# Reworking a Beta-Rich Minibinder Against a PABS Domain-Containing Protein

The target was a PABS domain-containing protein from *Actinoplanes*; this fold is best known from the spermidine synthase family. The binder was a 66-residue minibinder built mostly of beta strands.

Target sequence: MATHGNRRTPGGVTELVPDPARARGWTLLVDGVPQSYVDLADPEHLEFPYVALIARSLRAWARTAVPGSVLHLGGGALTVPRLAARWWPAAAQTVVEIDRELVDLVLREIPPAQPVEIVVGDARQTVETTPDARYDVIVADVFNGAATPPHLGTVEYARELRRVLRPGGLLVMNVTDVPPMAATRIQVATVAAAFAEVGLLGEVPVLRGRRAGNVIVLAGSVPVVRTGRGERLLREGELVVFSSGTRPRTDANP

Starting design: MIATVITQRGASLEYNYRIDDDGTVILTLKDYEIILSDVDLDKFDITIYTSDNGNEYIIQLIKERD

Predicted starting complex, target first:
Amino acid sequence: MATHGNRRTPGGVTELVPDPARARGWTLLVDGVPQSYVDLADPEHLEFPYVALIARSLRAWARTAVPGSVLHLGGGALTVPRLAARWWPAAAQTVVEIDRELVDLVLREIPPAQPVEIVVGDARQTVETTPDARYDVIVADVFNGAATPPHLGTVEYARELRRVLRPGGLLVMNVTDVPPMAATRIQVATVAAAFAEVGLLGEVPVLRGRRAGNVIVLAGSVPVVRTGRGERLLREGELVVFSSGTRPRTDANP
Amino acid sequence: MIATVITQRGASLEYNYRIDDDGTVILTLKDYEIILSDVDLDKFDITIYTSDNGNEYIIQLIKERD
Repeated sequence: MATHGNRRTPGGVTELVPDPARARGWTLLVDGVPQSYVDLADPEHLEFPYVALIARSLRAWARTAVPGSVLHLGGGALTVPRLAARWWPAAAQTVVEIDRELVDLVLREIPPAQPVEIVVGDARQTVETTPDARYDVIVADVFNGAATPPHLGTVEYARELRRVLRPGGLLVMNVTDVPPMAATRIQVATVAAAFAEVGLLGEVPVLRGRRAGNVIVLAGSVPVVRTGRGERLLREGELVVFSSGTRPRTDANP
Repeated sequence: MIATVITQRGASLEYNYRIDDDGTVILTLKDYEIILSDVDLDKFDITIYTSDNGNEYIIQLIKERD
């Protein structure tokens, strides 16, 4: 059955289930579909390929830096926050998550080993009330359905992300897309209107518009991320060509 | 046969899929399953699947090309 439409419900059945293959492993499900994974005994064990791309980007950036503060926009099962706490135990972690019921479930069933500040609210509203140069790292991982919410995909929002990011900091943004990658080209053009340095990391079949999947937009002090076979980091001229002819999205023209 | 599923929280996963005798498409990953009924396989390449609770998933069935 294939159903078309842009409908939202107040919720789906959200649950945490133990992983039978790993004693401290947990999968977050919505309506029986896996959304994220954590291993409480080994936060560096990552099951989702896009999280591994985020992790490698953060690690590459951290080769020459240690963050004092990290902002996570979107929380899920707190997979990336737990990883960041493992790598940078002295860093202050802040998670912004709009779904209070998800936050309550995660904190009840799989509490993080170290305290994390959790703000229940809209990512953009939270960023807009944040002082300049507050965070060394921003991980943007917010979705409404299978897409970035429109108010989080504009030049105005990207400028707020740049404002709250410290000099030398890194923005890591998760983007999902389908062939022919129009949403990705728009997001790259939009972020590039706010940030001088932007990179795009992903699997080649996704980047070339053959498969649906995740791509990772990097902005700020973009590191050289080592890529495996079948992955690419697009930068500078190659990235300009990728997004050529694409208009940035604004609040007035979303 | 491989399908890509983009979830409502921004993850993508690869499922295996098969087509049953009655045309039902069954996607599997570990013990997880998505069942699609009434799929028009001549037109189905990338579609939005809406669950009974209104949650949207994107599913791409990757067909082996001639």

Nothing here was measured at the bench: structures and binding effects alike are computational predictions, and whether any of these designs really binds is unknown.

In the starting pose, binder strands 1 and 2 lay against the target's Pro34 and Gln35, its Phe48 and Tyr50, and the stretches around Asn174 and Asn214. Binder Arg9 faced target Glu97 and Asp99, while Glu14 paired with target Arg211. Strands 4 to 6 covered target Val33, Asp31, Ala146 and Val178. Each mutant below was compared with the reference, meaning the best design so far, and replaced it only if binding was predicted to improve.

## 1. Leu36 to Ile

Leu36 sat on strand 4 of the binder and had no lasting contact with the target. The mutation exchanged one aliphatic side chain for another of the same size. It was predicted to leave binding essentially unchanged, and the reference stayed as it was. Ile36 made no steady contact either, which probably explains the neutral result.

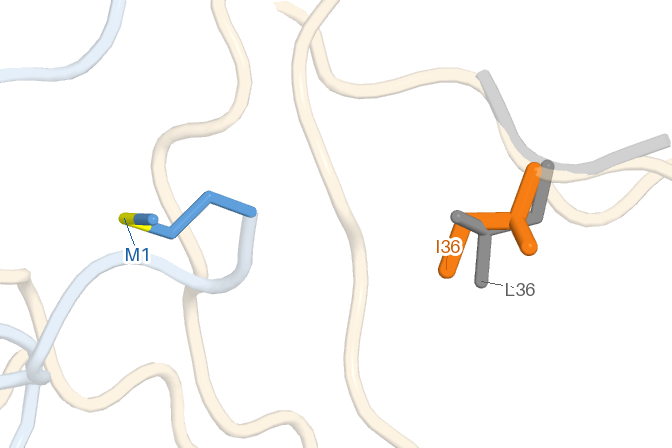
Leu36 to Ile in close-up, with the old side chain in gray, the new one in orange and target residue Met1 in blue. Each close-up shows one of several predicted models, with close polar atoms joined by dashes; the text counts only contacts that most of the models share.

## 2. Ser37 to Glu and Glu56 to Asn

Ser37 lay in a loop and Glu56 on strand 6; neither touched the target steadily. Together the two mutations moved a negative charge from one position to the other. No clear change in binding was predicted, so the reference was kept. Glu37 remained free of the target, and Asn56 only grazed target Gly145 and Ala146. A new backbone-to-backbone hydrogen bond joined binder Gln8 to target Ala146. Both sites probably lay too far out to matter much.

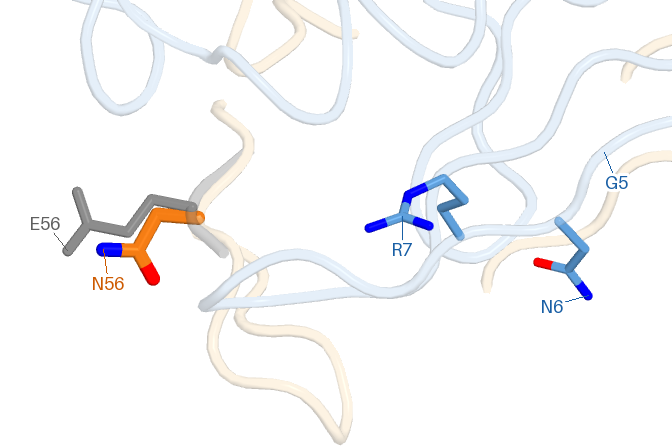
The Glu56 to Asn mutation, shown near target residues Gly5, Asn6 and Arg7.

## 3. Phe44 to Tyr

Phe44 was a loop residue without a steady target contact. The mutation kept the aromatic ring and added a hydroxyl group. The predicted effect was negative, and the mutant was set aside. Tyr44 did reach the target, forming a hydrogen bond with Asp31 and lying against it, but the whole pose shifted. Binder Asn53 lost its own hydrogen bond to Asp31, and Ile46 moved off target Pro179. The new polar contact may simply have displaced an older one.

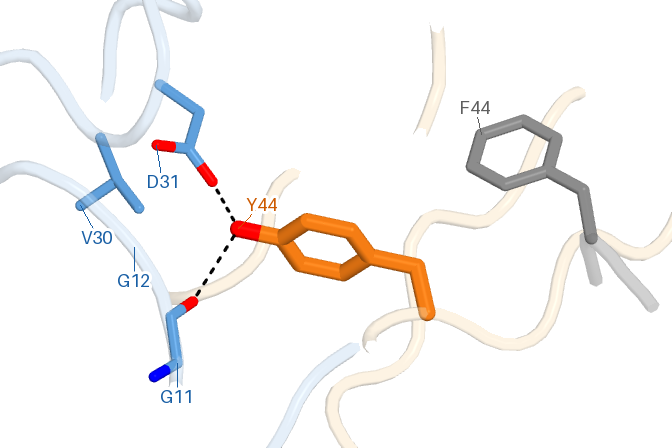
Phe44 to Tyr, with the old binder laid onto the new pose, beside target residues Gly11, Gly12, Val30 and Asp31.

## 4. Ala11 to Pro and Ile46 to Leu

Ala11, on strand 2, rested against target Phe48 and Tyr50. Ile46, on strand 5, sat on target Val178 and Pro179. Both positions were changed at once, and the pair was predicted to weaken binding strongly. The reference was retained. Pro11 kept both aromatic neighbors and added target Gln35, whereas Leu46 kept only Val178. Binder Gly10 lost its backbone hydrogen bond to target Asn174. Proline's rigid ring may have disturbed the strand, although the pairing leaves the share of each mutation unknown.

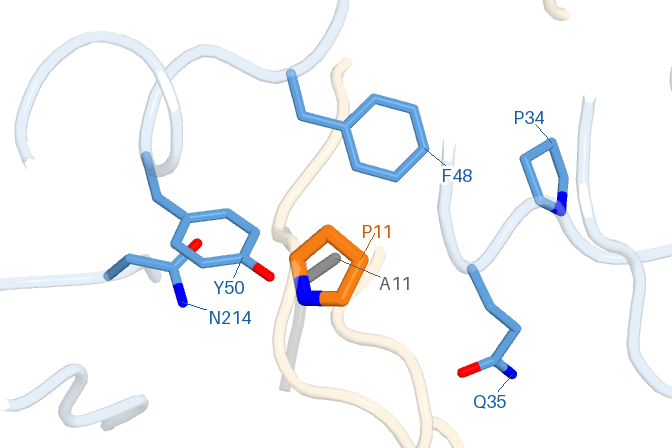
Ala11 to Pro, with target residues Pro34, Gln35, Phe48, Tyr50 and Asn214.

## 5. Ala11 to Asn and Asn55 to Thr

This mutant returned to Ala11, still in contact with target Phe48 and Tyr50, and also altered Asn55 on strand 6, which hydrogen-bonded to target Asp31. Binding was predicted to stay about the same, so nothing was carried forward. The Asn11 side chain kept both aromatic contacts and hydrogen-bonded to the backbone of target Gln35. Thr55 held on to Asp31 and added a hydrogen bond to the backbone of target Gly11. Against these gains, binder Thr7 lost its hydrogen bond to Gln35, and Ile58 left Val178. Gains and losses may have roughly cancelled.

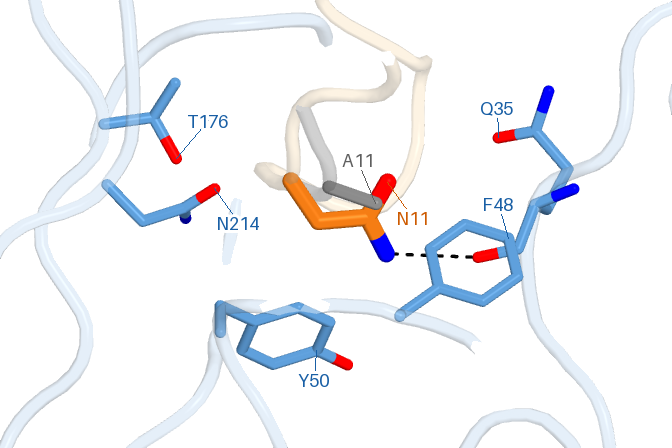
Ala11 to Asn, shown with target residues Gln35, Phe48, Tyr50, Thr176 and Asn214.

## 6. Thr7 to Ser

Thr7, on strand 1, hydrogen-bonded to target Gln35 and lay against it. Serine kept the hydroxyl but removed a methyl group. The mutant was predicted to weaken binding, and the reference stood. Ser7 preserved both contacts with Gln35 and even added a hydrogen bond to the backbone of target Pro34. Nearby, however, binder Gly10 lost its backbone hydrogen bond to Asn174, and Ala11 lost Tyr50. The missing methyl may have loosened the local fit.

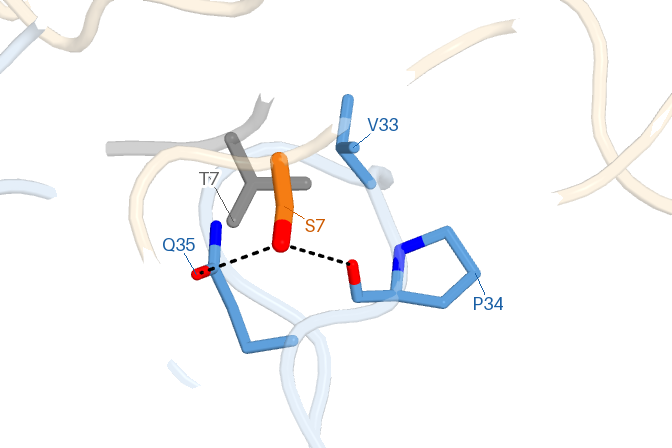
Thr7 to Ser, beside target residues Val33, Pro34 and Gln35.

## 7. Tyr32 to Phe

Tyr32, on strand 4, lay against target Leu29 and Pro34. This mutation removed only its hydroxyl. No clear predicted effect followed, and the reference did not change. Phe32 kept both contacts and added target Thr27, while binder Leu13 moved away from Pro34. The aromatic ring, rather than the hydroxyl, probably did most of the work here.

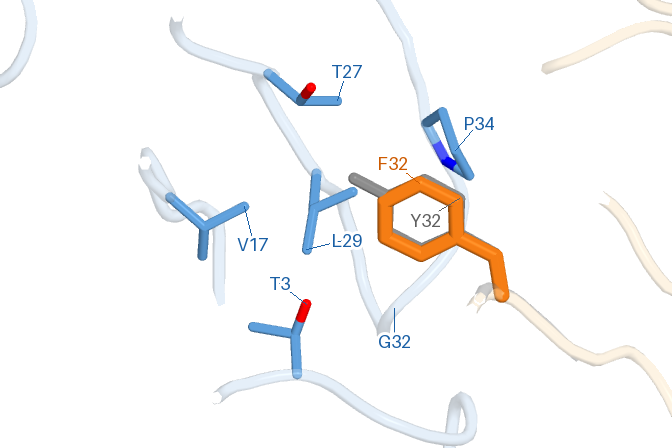
Tyr32 to Phe, with target residues Thr3, Val17, Thr27, Leu29, Gly32 and Pro34.

## 8. Ser12 to Ala and Asn55 to Gln

Ser12, on strand 2, touched target Gly213 and hydrogen-bonded to target Asn214 through both its backbone and its side chain. Asn55 was again the partner of target Asp31. The first mutation removed a hydroxyl; the second lengthened an amide side chain. Together they were predicted to strengthen binding, and this double mutant became the new reference. Ala12 kept Gly213 and the backbone hydrogen bond to Asn214. Gln55 gave up Asp31 and lay against target Gly12 and Val30 instead. The longer side chain may have helped by reaching these residues, but the two mutations were not tested apart.

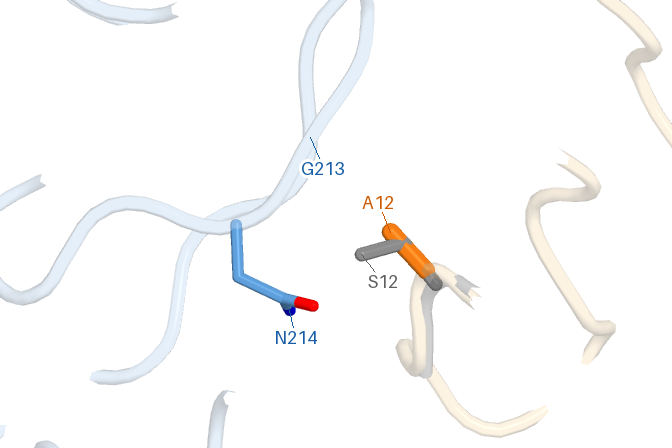
Ser12 to Ala, with target residues Gly213 and Asn214.

## 9. Gln8 to Arg and Ile58 to Asn

In the new reference, Gln8 had a backbone hydrogen bond to target Gln35, and its side chain both touched Gly145 and hydrogen-bonded to that residue's backbone. Ile58, on strand 6, covered target Ala146. The mutant put a positive charge at the first site and a polar amide at the second. A large loss of binding was predicted, and the reference was kept. The pose shifted: Arg8 moved onto target Gly11 and Gly12, Asn58 had no steady contact, and binder Glu14 came near the like-charged Glu203 of the target. Losing the apolar side chain over Ala146 was a plausible part of the cost, though the two changes cannot be separated.

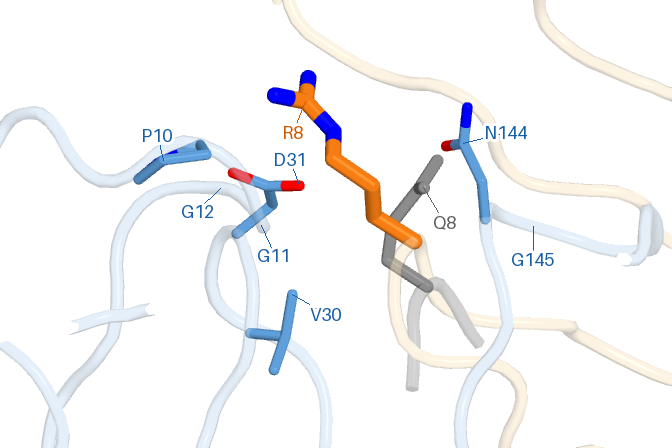
Gln8 to Arg, with target residues Pro10, Gly11, Gly12, Val30, Asp31, Asn144 and Gly145.

## 10. Gly10 to Leu and Ile58 to Val

Gly10, on strand 2, made backbone hydrogen bonds to target Asn174 and Asn214, and Ile58 still covered Ala146. Here glycine gained a bulky side chain while isoleucine was trimmed slightly. The predicted effect was strongly negative, so the reference remained. The model gave no reliable placement of this mutant, and its contacts cannot be read. Crowding by Leu10 is a reasonable suspicion, but not one the pair can prove.

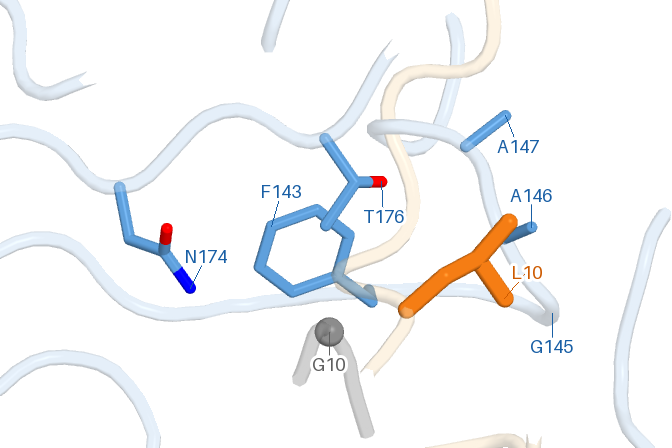
Gly10 to Leu, laid onto the earlier design's pose, with target residues Phe143, Gly145, Ala146, Ala147, Asn174 and Thr176.

## 11. Ile6 to Leu

Ile6, on strand 1, touched target Ala146, Thr176 and Ala212. The mutation kept the side chain's size and apolar character but moved its branch point. It was predicted to strengthen binding and was carried forward as the new reference. Leu6 kept only the Ala146 contact. Elsewhere, binder Glu14 regained a salt bridge with target Arg211, and Lys30 lost one with target Asp19. These contacts do not clearly account for the gain.

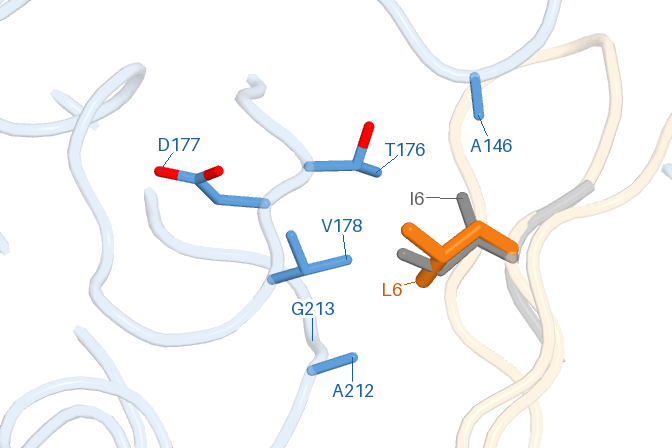
Ile6 to Leu, with target residues Ala146, Thr176, Asp177, Val178, Ala212 and Gly213.

## 12. Ala12 to Tyr

Ala12, introduced in the eighth mutant, touched target Gly213 and made a backbone hydrogen bond to Asn214. Tyrosine put a large aromatic ring in its place. Binding was predicted to weaken sharply, and the reference was unchanged. Tyr12 kept both interactions and added target Pro49, yet binder Leu6 shifted from Ala146 to Gly213. The likely problem was bulk in a tight space.

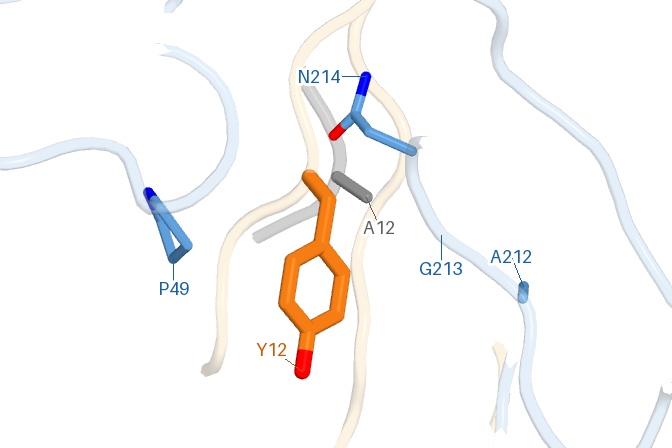
Ala12 to Tyr, beside target residues Pro49, Ala212, Gly213 and Asn214.

## 13. Leu29 to Tyr and Tyr32 to Phe

The binder's Leu29, on strand 3, made only glancing contact with target Pro34; Tyr32 lay against target Leu29 and Pro34. The mutant added an aromatic ring at the first position and removed a hydroxyl at the second. Overall, binding was predicted to be much the same, and the reference was kept. Tyr29 settled on Pro34, and Phe32 reached target Met1 and Thr27 as well as its earlier partners. Binder Leu13 lost Pro34, so the added contact there may have been partly a substitution.

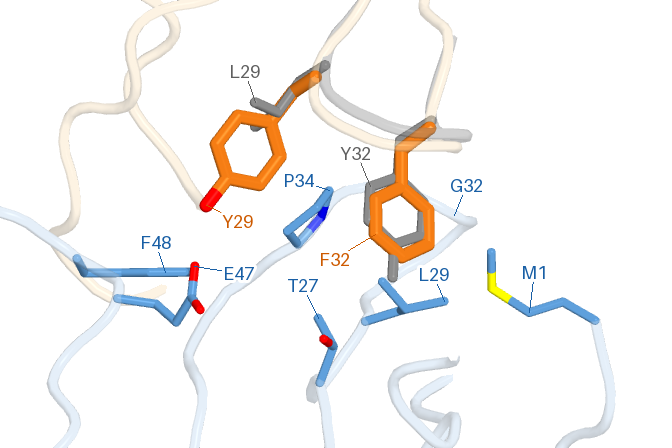
Leu29 to Tyr and Tyr32 to Phe, with target residues Met1, Thr27, Leu29, Gly32, Pro34, Glu47 and Phe48.

## 14. Thr7 to Glu and Ile34 to Pro

In this reference Thr7 had only light contacts, with target Val33, Pro34, Gln35, Gly145 and Ala146. Ile34, on strand 4, lay against Val33. The mutations introduced a negative charge and a proline. The pair was predicted to weaken binding severely and was not adopted. No dependable pose emerged, so new contacts cannot be described. Proline fits poorly within beta strands, which may have contributed, but the effect of Glu7 was not isolated.

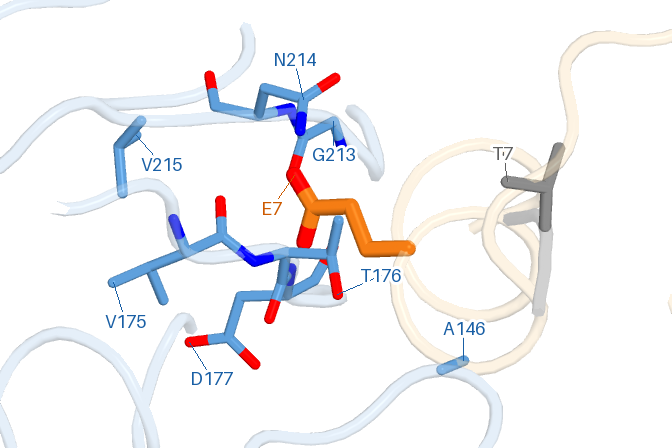
Thr7 to Glu, laid onto the earlier design's pose, with target residues Ala146, Val175, Thr176, Asp177, Gly213, Asn214 and Val215.

## 15. Arg9 to Gln

Arg9, in the loop between strands 1 and 2, formed a salt bridge with target Glu97. It also lay against target Gln35 and hydrogen-bonded to it through its backbone. Glutamine removed the positive charge. The predicted effect was neutral, and the reference stayed in place. Gln9 kept both interactions with Gln35 but lost the salt bridge, which suggests that the charge pair added little overall.

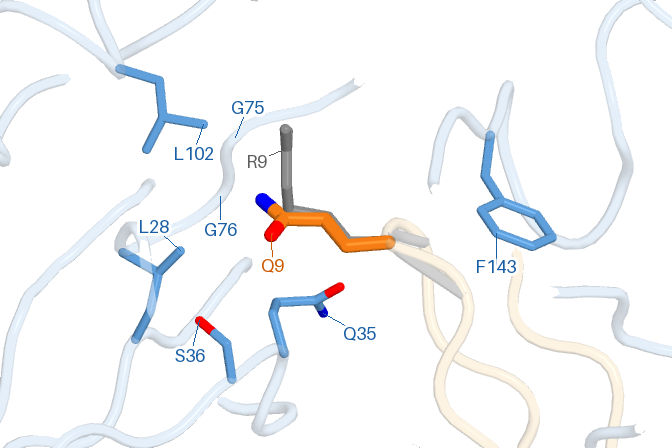
Arg9 to Gln, with target residues Leu28, Gln35, Ser36, Gly75, Gly76, Leu102 and Phe143.

## The final design

The best design was the mutant from the eleventh trial. It carried Ile6 to Leu, Ser12 to Ala and Asn55 to Gln, and was predicted to bind more strongly than the starting design.

Final design: MIATVLTQRGAALEYNYRIDDDGTVILTLKDYEIILSDVDLDKFDITIYTSDNGQEYIIQLIKERD

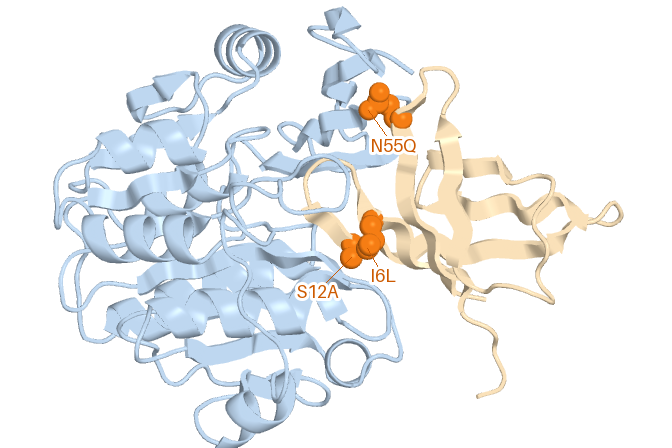
The whole final complex, with the target in pale blue, the binder in pale orange and the side chains that differ from the start as orange spheres.

## What this target wants from a binder

The predictions favored a snug, mostly apolar strand surface held by backbone hydrogen bonds. Position 6 called for an apolar side chain, with leucine preferred to isoleucine. Position 12, beside target Gly213 and Asn214, needed a small one: alanine appeared in the improved double mutant, while tyrosine alone was sharply unfavorable. Threonine was preferred to serine at position 7.

At position 32 an aromatic ring over target Leu29 and Pro34 was enough, with or without its hydroxyl. Position 55 suited a polar side chain, and glutamine was part of an improvement. Position 9 tolerated the loss of its charge, and position 44 was better left as phenylalanine.

Other lessons are less certain because mutations came in pairs. Asparagine at position 11 was tolerated alongside a second change, whereas the pair containing proline there did badly. Pairs that altered Gly10, Gln8, Ile34 or Ile58 also fared poorly, so keeping those residues is the cautious choice. The predictions favor avoiding bulk near target Gly213 and treating proline in the strands with suspicion. They also show that an extra contact is no guarantee of a better binder.